Client: The chemical problem at this site is that charge and grease sit side by side. One helical face of the target offers Lys8 and Glu15, which want charged or polar partners, next to Ala11, Ile12 and Phe14, which want to be covered by something nonpolar. Loops at the edges add Ile2, Lys3, Ser4, Phe5 and Asn18. The target is the HigB-1 toxin of a plasmid maintenance system from Neisseria zoodegmatis, and the binder is a nanobody.

Target: MIKSFKHKGLAIFFETGNKAGIQANHAEKLKLQLSALNRATSPRDVNAPGWQLHQLSGNLKDHWSIKVNGNWRITFRFNGNDVEVVDYQDYH

Starting nanobody: QVQLQESGGGTVQPGGSLKLSCSAAPELYRSLRTMGWFRQAPGQEREFVAGIVLLYGADYYADSVKGRFTISRDNAMNAVYLQMNSVKAEDTAVYYCAARPERGDFTTAEDIKYWGQGTQVTVSS

This is the structural model for those sequences.
Amino acid sequence: MIKSFKHKGLAIFFETGNKAGIQANHAEKLKLQLSALNRATSPRDVNAPGWQLHQLSGNLKDHWSIKVNGNWRITFRFNGNDVEVVDYQDYH
Amino acid sequence: QVQLQESGGGTVQPGGSLKLSCSAAPELYRSLRTMGWFRQAPGQEREFVAGIVLLYGADYYADSVKGRFTISRDNAMNAVYLQMNSVKAEDTAVYYCAARPERGDFTTAEDIKYWGQGTQVTVSS
């Protein structure tokens, strides 16, 4: 279950459907990816085709990344069966 | 039965500030996902002012109040607050605390499950 967001606009989109804080053309994919993250109990549960799941390195080695569109990614970490610090950013 | 209790309404000069409070019984607060504020001027429908997702602390606003009003929550006090700054005559209304236990659109009055009784805010010189 998603327990926290780092990205406020993504949290509002997840909770209400309000797109003001996200890229509007990402809305359908973000809805699928956030729904999957909310049900996920491990990183394997979000290893869908085209999502390019991979683990981050350095200070973020406990964090994972999945691709939204273009250079945009969702990052997150697991704490037990829960997902935390969900972020959404343009990686170039 | 009073499920949501507003306080803090009153008269304020244009450009002034006012802080509204809304508290819920602990058991009710624990069941809520979103709390916020609507307002109603005479002859108008209730309109969305501000909302906050309690679990995430994510706040959002109507365009007419962005940059002037701030919503916050205190989970220990089972309460939300509306800090109203730089108030205008158009902010004169009855302000209602609103709450919703399910995910969804908080900006539509028909989707709100719990209402307070309202508190009057009057902006007058």
């Amino acid at each position: 279950m998603i327990k926290s967001f780092k990205h406020k606009g993504l949290a509002i989109f997840f909770e209400t459907g309000n797109k003001a804080g996200i890229q509007a053309n990402h809305a359908e994919k973000l809805k699928l990816q956030l729904s999957a993250l909310n049900r996920a109990t491990s990183p394997r549960d979000v290893n869908a085709p085209g999502w390019q799941l991979h683990q981050l390195s350095g200070n973020l080695k406990d964090h994972w990344s999945i691709k939204v569109n273009g250079n945009w990614r969702i990052t997150f970490r697991f704490n037990g069966n829960d997902v935390e610090v969900v972020d959404y950013q343009d990686y170039h | 039965q009073v499920q949501l209790q507003e306080s803090g309404g009153g008269t304020v000069q244009p450009g002034g500030s006012l802080k509204l409070s809304c508290s819920a019984a602990p058991e009710l607060y624990r069941s809520l996902r979103t709390m916020g504020w609507f307002r109603q001027a005479p002859g108008q429908e209730r309109e969305f002012v501000a909302g906050i997702v309690l679990l995430y602390g994510a706040d959002y606003y109507a365009d007419s109040v962005k940059g002037r009003f701030t919503i916050s929550r205190d989970n220990a006090m089972n309460a939300v607050y509306l800090q109203m700054n730089s108030v205008k005559a158009e902010d004169t209304a009855v302000y209602y605390c609103a709450a919703r236990p399910e995910r969804g659109d908080f900006t539509t009055a028909e989707d709100i499950k719990y209402w307070g009784q309202g508190t009057q805010v009057t902006v007058s010189s």

How does the starting nanobody meet that surface?

Consultant: Everything here, structures and outcomes alike, is predicted; no binding has been measured. Numbering simply runs along each chain. In the model, the binder's Arg33 forms a salt bridge with target Glu15, and its Asp59 forms one with target Lys8. Binder Tyr56 spreads over Ile2, Lys3, Ser4, Phe5 and Ala11, and its side chain hydrogen-bonds to the backbone of Ile2. Val53 lies against Glu15, Ala58 and Tyr60 cover Ile12, and Tyr60 also reaches Thr16. In the third loop, Arg103 rests on Phe14 and Glu15, while Gly104 pairs backbone to backbone with Glu15.

Client: Start with that glycine. The first round's edit is G104F, which puts a large aromatic ring where the binder has only a backbone hydrogen bond to Glu15. What happens?

Consultant: The edited nanobody is expected to be a much weaker binder, so the start remains the running best. The model does not settle on a trustworthy placement for Phe104, so its contacts can't be read. A likely reason is bulk: glycine has no side chain, and phenylalanine adds a big one close to the target.

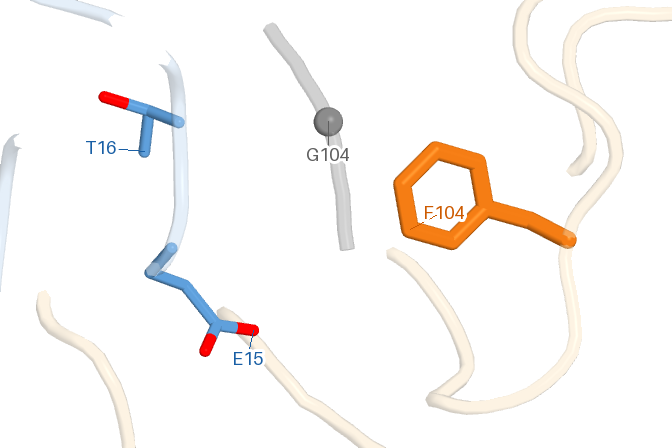
G104F, with the old side chain in gray, the new one in orange and target residues Glu15 and Thr16 in blue; the variant is laid onto the earlier design's pose. Throughout, dashed lines are the polar contacts of just the one model drawn; a bond that most other predictions lack is treated as absent in the text.

Client: Next round, V53H in the second loop. Valine is small and nonpolar, and it rests against target Glu15. How does histidine do there?

Consultant: It comes out far behind in the prediction, and Val53 stays. The modelled position of His53 is too uncertain to say what it touches. Histidine is larger and more polar than valine, which may suit this close-fitting spot poorly, but that is only an inference.

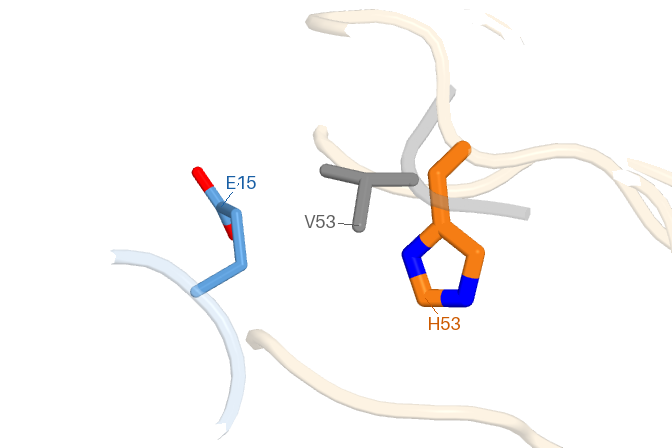
V53H beside target residue Glu15.

Client: The following round's edit is T34E, next door to Arg33. What does the threonine do beforehand, and what does glutamate do?

Consultant: Thr34 makes only marginal contact with target Glu15. With glutamate in its place, predicted binding is much weaker, and the edit is dropped. No reliable pose emerges for Glu34. The probable problem is charge: it brings a second negative group towards Glu15, which is already negative.

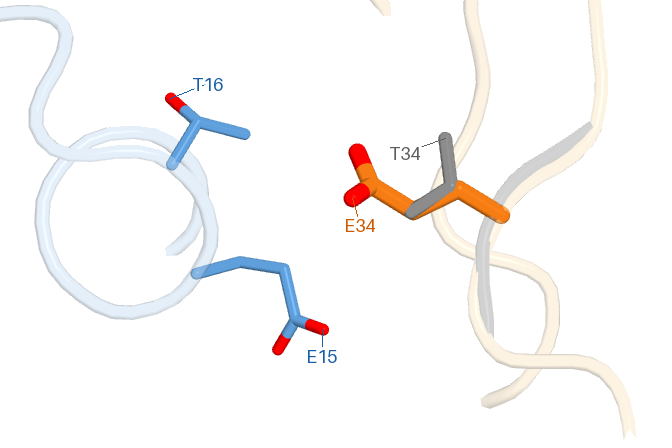
T34E near target residues Glu15 and Thr16, with the variant laid onto the earlier design's pose.

Client: Back to Gly104, still paired through its backbone with Glu15. This round's edit is G104P. Is proline tolerated?

Consultant: No, it is predicted to bind far more weakly than the running best, which is still the start. Pro104 has no dependable modelled position, so whether the backbone pairing survives is unclear. Proline's ring both adds bulk and stiffens the chain, and either could disturb a loop that relies on glycine.

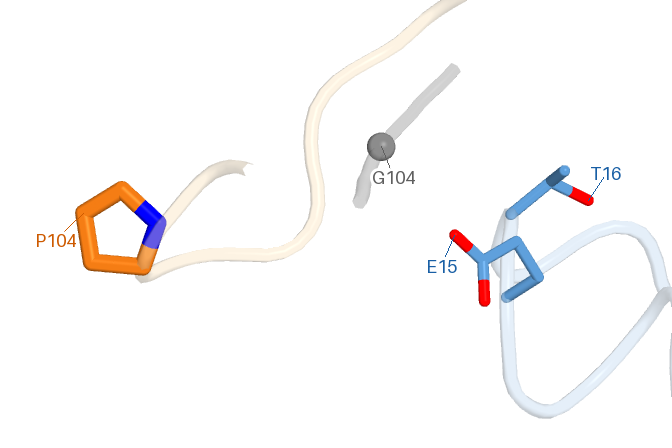
G104P near target residues Glu15 and Thr16, with the variant laid onto the earlier design's pose.

Client: And a flexible polar side chain at the same place? The next edit is G104Q, against the same backbone contact with Glu15.

Consultant: Glutamine is a poorer predicted binder too, by a clear margin, though the gap is less severe than with phenylalanine or proline. Gly104 is kept. The pose of Gln104 is again uncertain. Polarity alone doesn't seem to rescue the position, which fits the idea that any sizeable side chain is unwelcome.

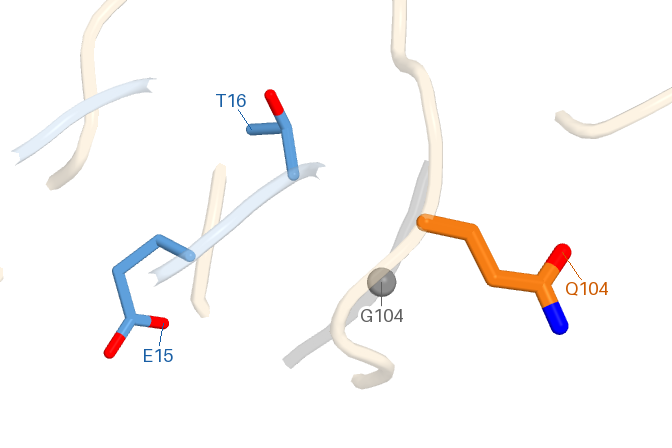
G104Q near target residues Glu15 and Thr16.

Client: This round moves along the third loop to T107E. Does Thr107 do anything at the interface?

Consultant: It has no lasting contact with the target in the model. Glutamate there is a better predicted binder, and T107E is carried forward into a new running best. Glu107 now hydrogen-bonds to target Asn18. The likely gain is reach: glutamate's longer, polar side chain can meet a polar residue that threonine left alone.

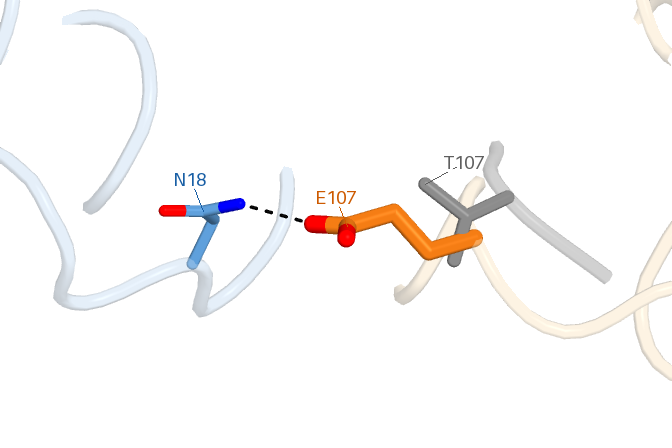
T107E beside target residue Asn18.

Client: With Glu107 in place, the next edit is D59G. That takes away the aspartate that forms a salt bridge with target Lys8. What is the effect?

Consultant: Predicted binding is weaker, and Asp59 stays. Gly59 merely grazes target Ile12, although the binder's Val53 picks up contact with Ile12 as well. The simplest reading is that glycine gives up the whole side chain, and with it the charge pairing to Lys8, and the new contact doesn't make up for that.

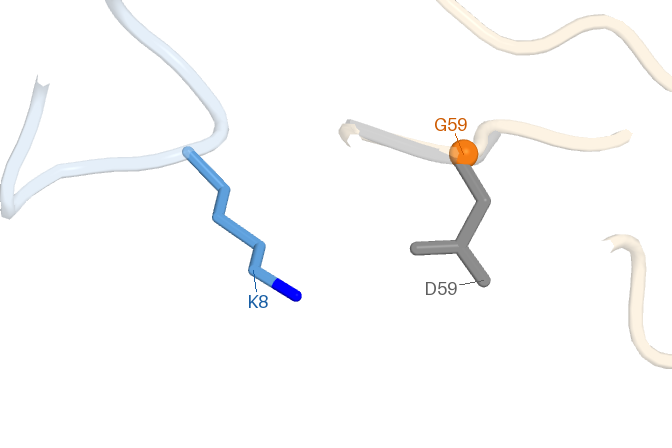
D59G beside target residue Lys8.

Client: Next to it is Tyr60, which in the running best lies on target Ile12. The edit this round is Y60F, so the ring stays and the hydroxyl goes. Does that matter?

Consultant: It does: the phenylalanine version comes out ahead in the prediction and becomes the running best, alongside T107E. Phe60 still covers Ile12 and also touches Thr16. Losing a polar hydroxyl probably suits a residue whose main neighbor is a greasy isoleucine.

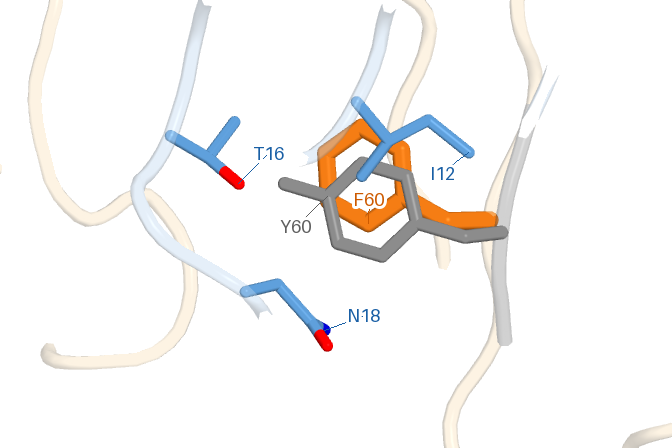
Y60F near target residues Ile12, Thr16 and Asn18.

Client: Now a finer question about Glu107 and its hydrogen bond to target Asn18. The edit is E107D, which has the same charge on a shorter side chain. Does it hold?

Consultant: It doesn't; aspartate is expected to be a weaker binder, and Glu107 is retained. Asp107 has no steady contact with the target in the model. As the charge is unchanged, the likely difference is length, with aspartate one carbon too short to keep hold of Asn18.

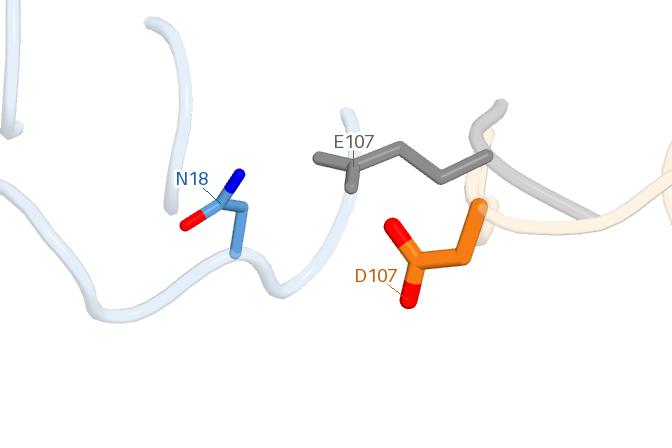
E107D beside target residue Asn18.

Client: This round repeats G104Q, but on the newer background with Glu107 and Phe60. The glycine still pairs with Glu15 through its backbone. Is the answer different?

Consultant: The direction is the same and the loss is larger: it is now a much poorer predicted binder, and Gly104 remains. This time the pose is readable, and Gln104 keeps the backbone hydrogen bond to Glu15. The lost ground therefore isn't explained by that bond. The added side chain itself is the likelier cause.

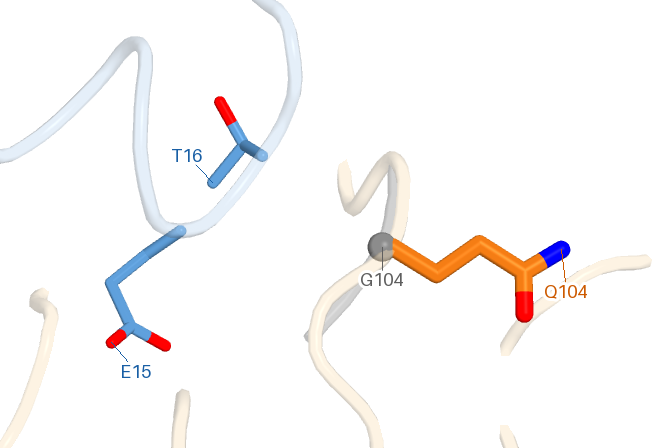
G104Q on the newer background, near target residues Glu15 and Thr16.

Client: Turn to Arg33, whose salt bridge to target Glu15 looks central. The edit is R33H. Can histidine stand in?

Consultant: Not according to the prediction, which puts it far behind the running best, so Arg33 stays. His33 has no well-defined place in the model. Histidine is shorter than arginine and mostly uncharged at neutral pH, so it is probably a weak substitute opposite a glutamate.

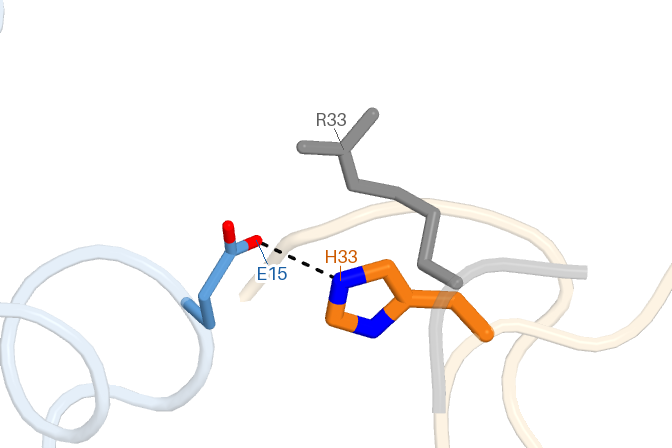
R33H beside target residue Glu15.

Client: The next edit is A58D. In the running best, Ala58 sits against both Lys8 and Ile12 of the target. Would aspartate gain from being near that lysine?

Consultant: One might hope so, yet it is predicted to bind much more weakly, and the alanine is kept. Asp58 touches the same two residues with no salt bridge to Lys8 appearing, and the binder's Tyr56 loses its contacts with Ile2 and Ala11. Perhaps a charged group is poorly placed against Ile12 and disturbs the neighboring tyrosine.

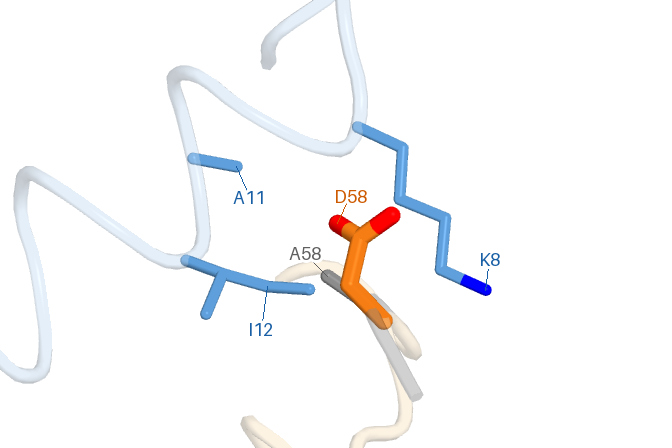
A58D near target residues Lys8, Ala11 and Ile12.

Client: Gly104 again, with its backbone bond to Glu15, and now the gentlest change so far: G104S. Is a very small side chain acceptable?

Consultant: Even serine leaves predicted binding far weaker, so the running best is unchanged. Ser104 preserves the backbone hydrogen bond to Glu15, and the listed contacts don't account for the drop. It may be that the position has almost no spare room, or needs glycine's flexibility.

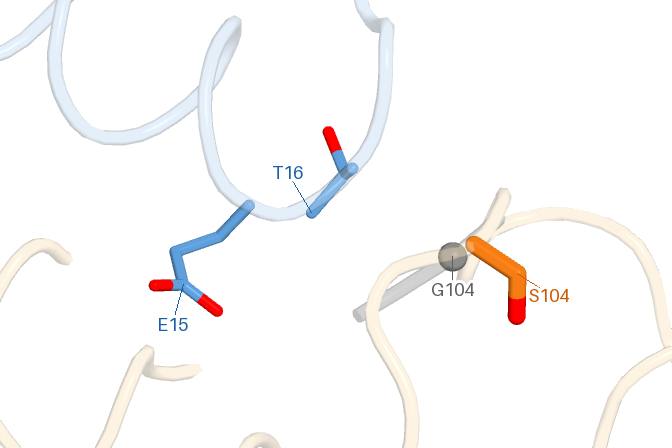
G104S near target residues Glu15 and Thr16.

Client: Then a positive charge, since Glu15 is close by. The edit is G104K, replacing the same backbone-paired glycine. Does charge change the picture?

Consultant: It doesn't; lysine falls far behind in the prediction, and Gly104 stays. The backbone bond to Glu15 survives, and the binder's Arg103 even gains a salt bridge with Glu15. The contacts alone would suggest a gain, so they don't explain the loss. The side chain's bulk remains a plausible cause.

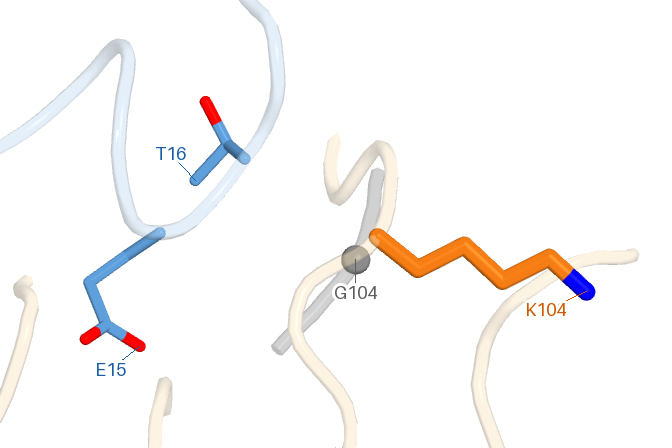
G104K near target residues Glu15 and Thr16.

Client: Asp59 returns this round, still bridged to target Lys8. The edit is D59Y, a large aromatic in place of the charge. What does that do?

Consultant: It is predicted to bind more tightly, and D59Y joins T107E and Y60F in the running best. Tyr59 itself only brushes Ile12, and the salt bridge to Lys8 is gone. The gains lie nearby: Arg33 now also rests on Glu15, and Tyr56 reaches Phe14 and makes a backbone hydrogen bond to Lys8. In exchange, Tyr56 leaves Glu15 and Phe60 leaves Thr16. Tyrosine's bulk may help settle its neighbors, but that is tentative.

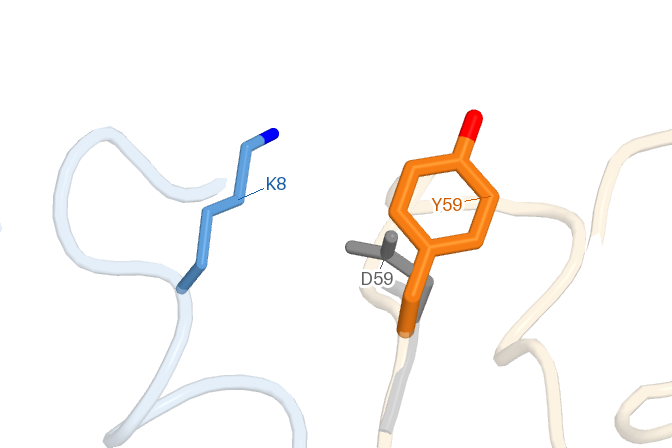
D59Y beside target residue Lys8.

Client: One more at Arg33, which now both lies on Glu15 and forms a salt bridge with it. The edit is R33E. What follows from reversing the charge?

Consultant: It is expected to be a far weaker binder, and Arg33 is kept. The model gives no dependable pose for Glu33. Two negative side chains facing each other should repel, which is the likely reason.

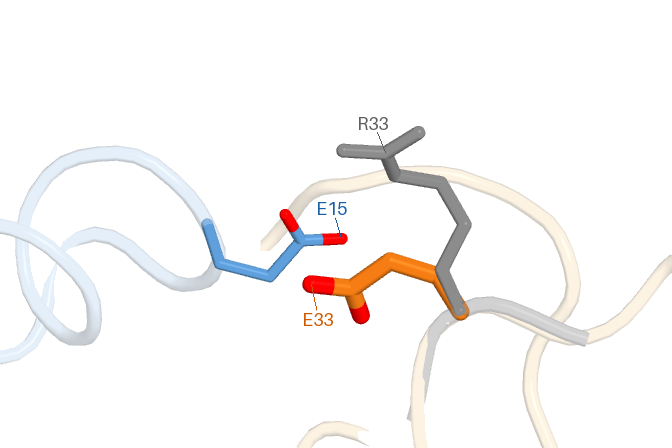
R33E beside target residue Glu15, with the variant laid onto the earlier design's pose.

Client: So which design stands at the end?

Consultant: The overall best is the nanobody carrying T107E, Y60F and D59Y, and it is a much stronger predicted binder than the start.

Final nanobody: QVQLQESGGGTVQPGGSLKLSCSAAPELYRSLRTMGWFRQAPGQEREFVAGIVLLYGAYFYADSVKGRFTISRDNAMNAVYLQMNSVKAEDTAVYYCAARPERGDFETAEDIKYWGQGTQVTVSS

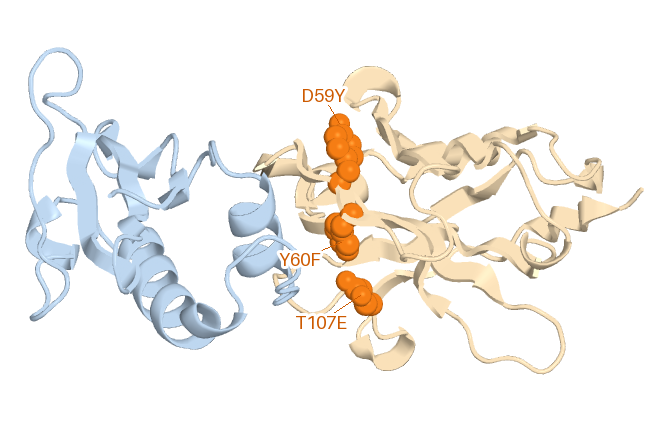
The whole final complex, with the target in pale blue, the binder in pale orange and the side chains that differ from the start as orange spheres.

Client: What does this target want from a binder?

Consultant: The predictions favor a positive, long side chain at position 33 to meet Glu15; histidine and glutamate both fall far short. They favor glycine at 104, where every replacement tried loses, even when the backbone bond to Glu15 survives. Position 107 wants a polar side chain long enough to reach Asn18, so glutamate suits it better than threonine or aspartate.

Over Ile12, small and nonpolar works at 58, and a plain aromatic ring works at 60. Valine at 53 is preferred to histidine. Tyr56 was never varied, but its broad modelled contacts make it one to protect. Position 59 is less clear: tyrosine beats aspartate, and aspartate beats glycine, so the Lys8 salt bridge seems useful but replaceable.

Avoid extra negative charge near Glu15, as at 34, and don't assume that a charge near Lys8 will pay off, as A58D shows. Above all, a tidy contact list is not proof of better binding, even within the predictions.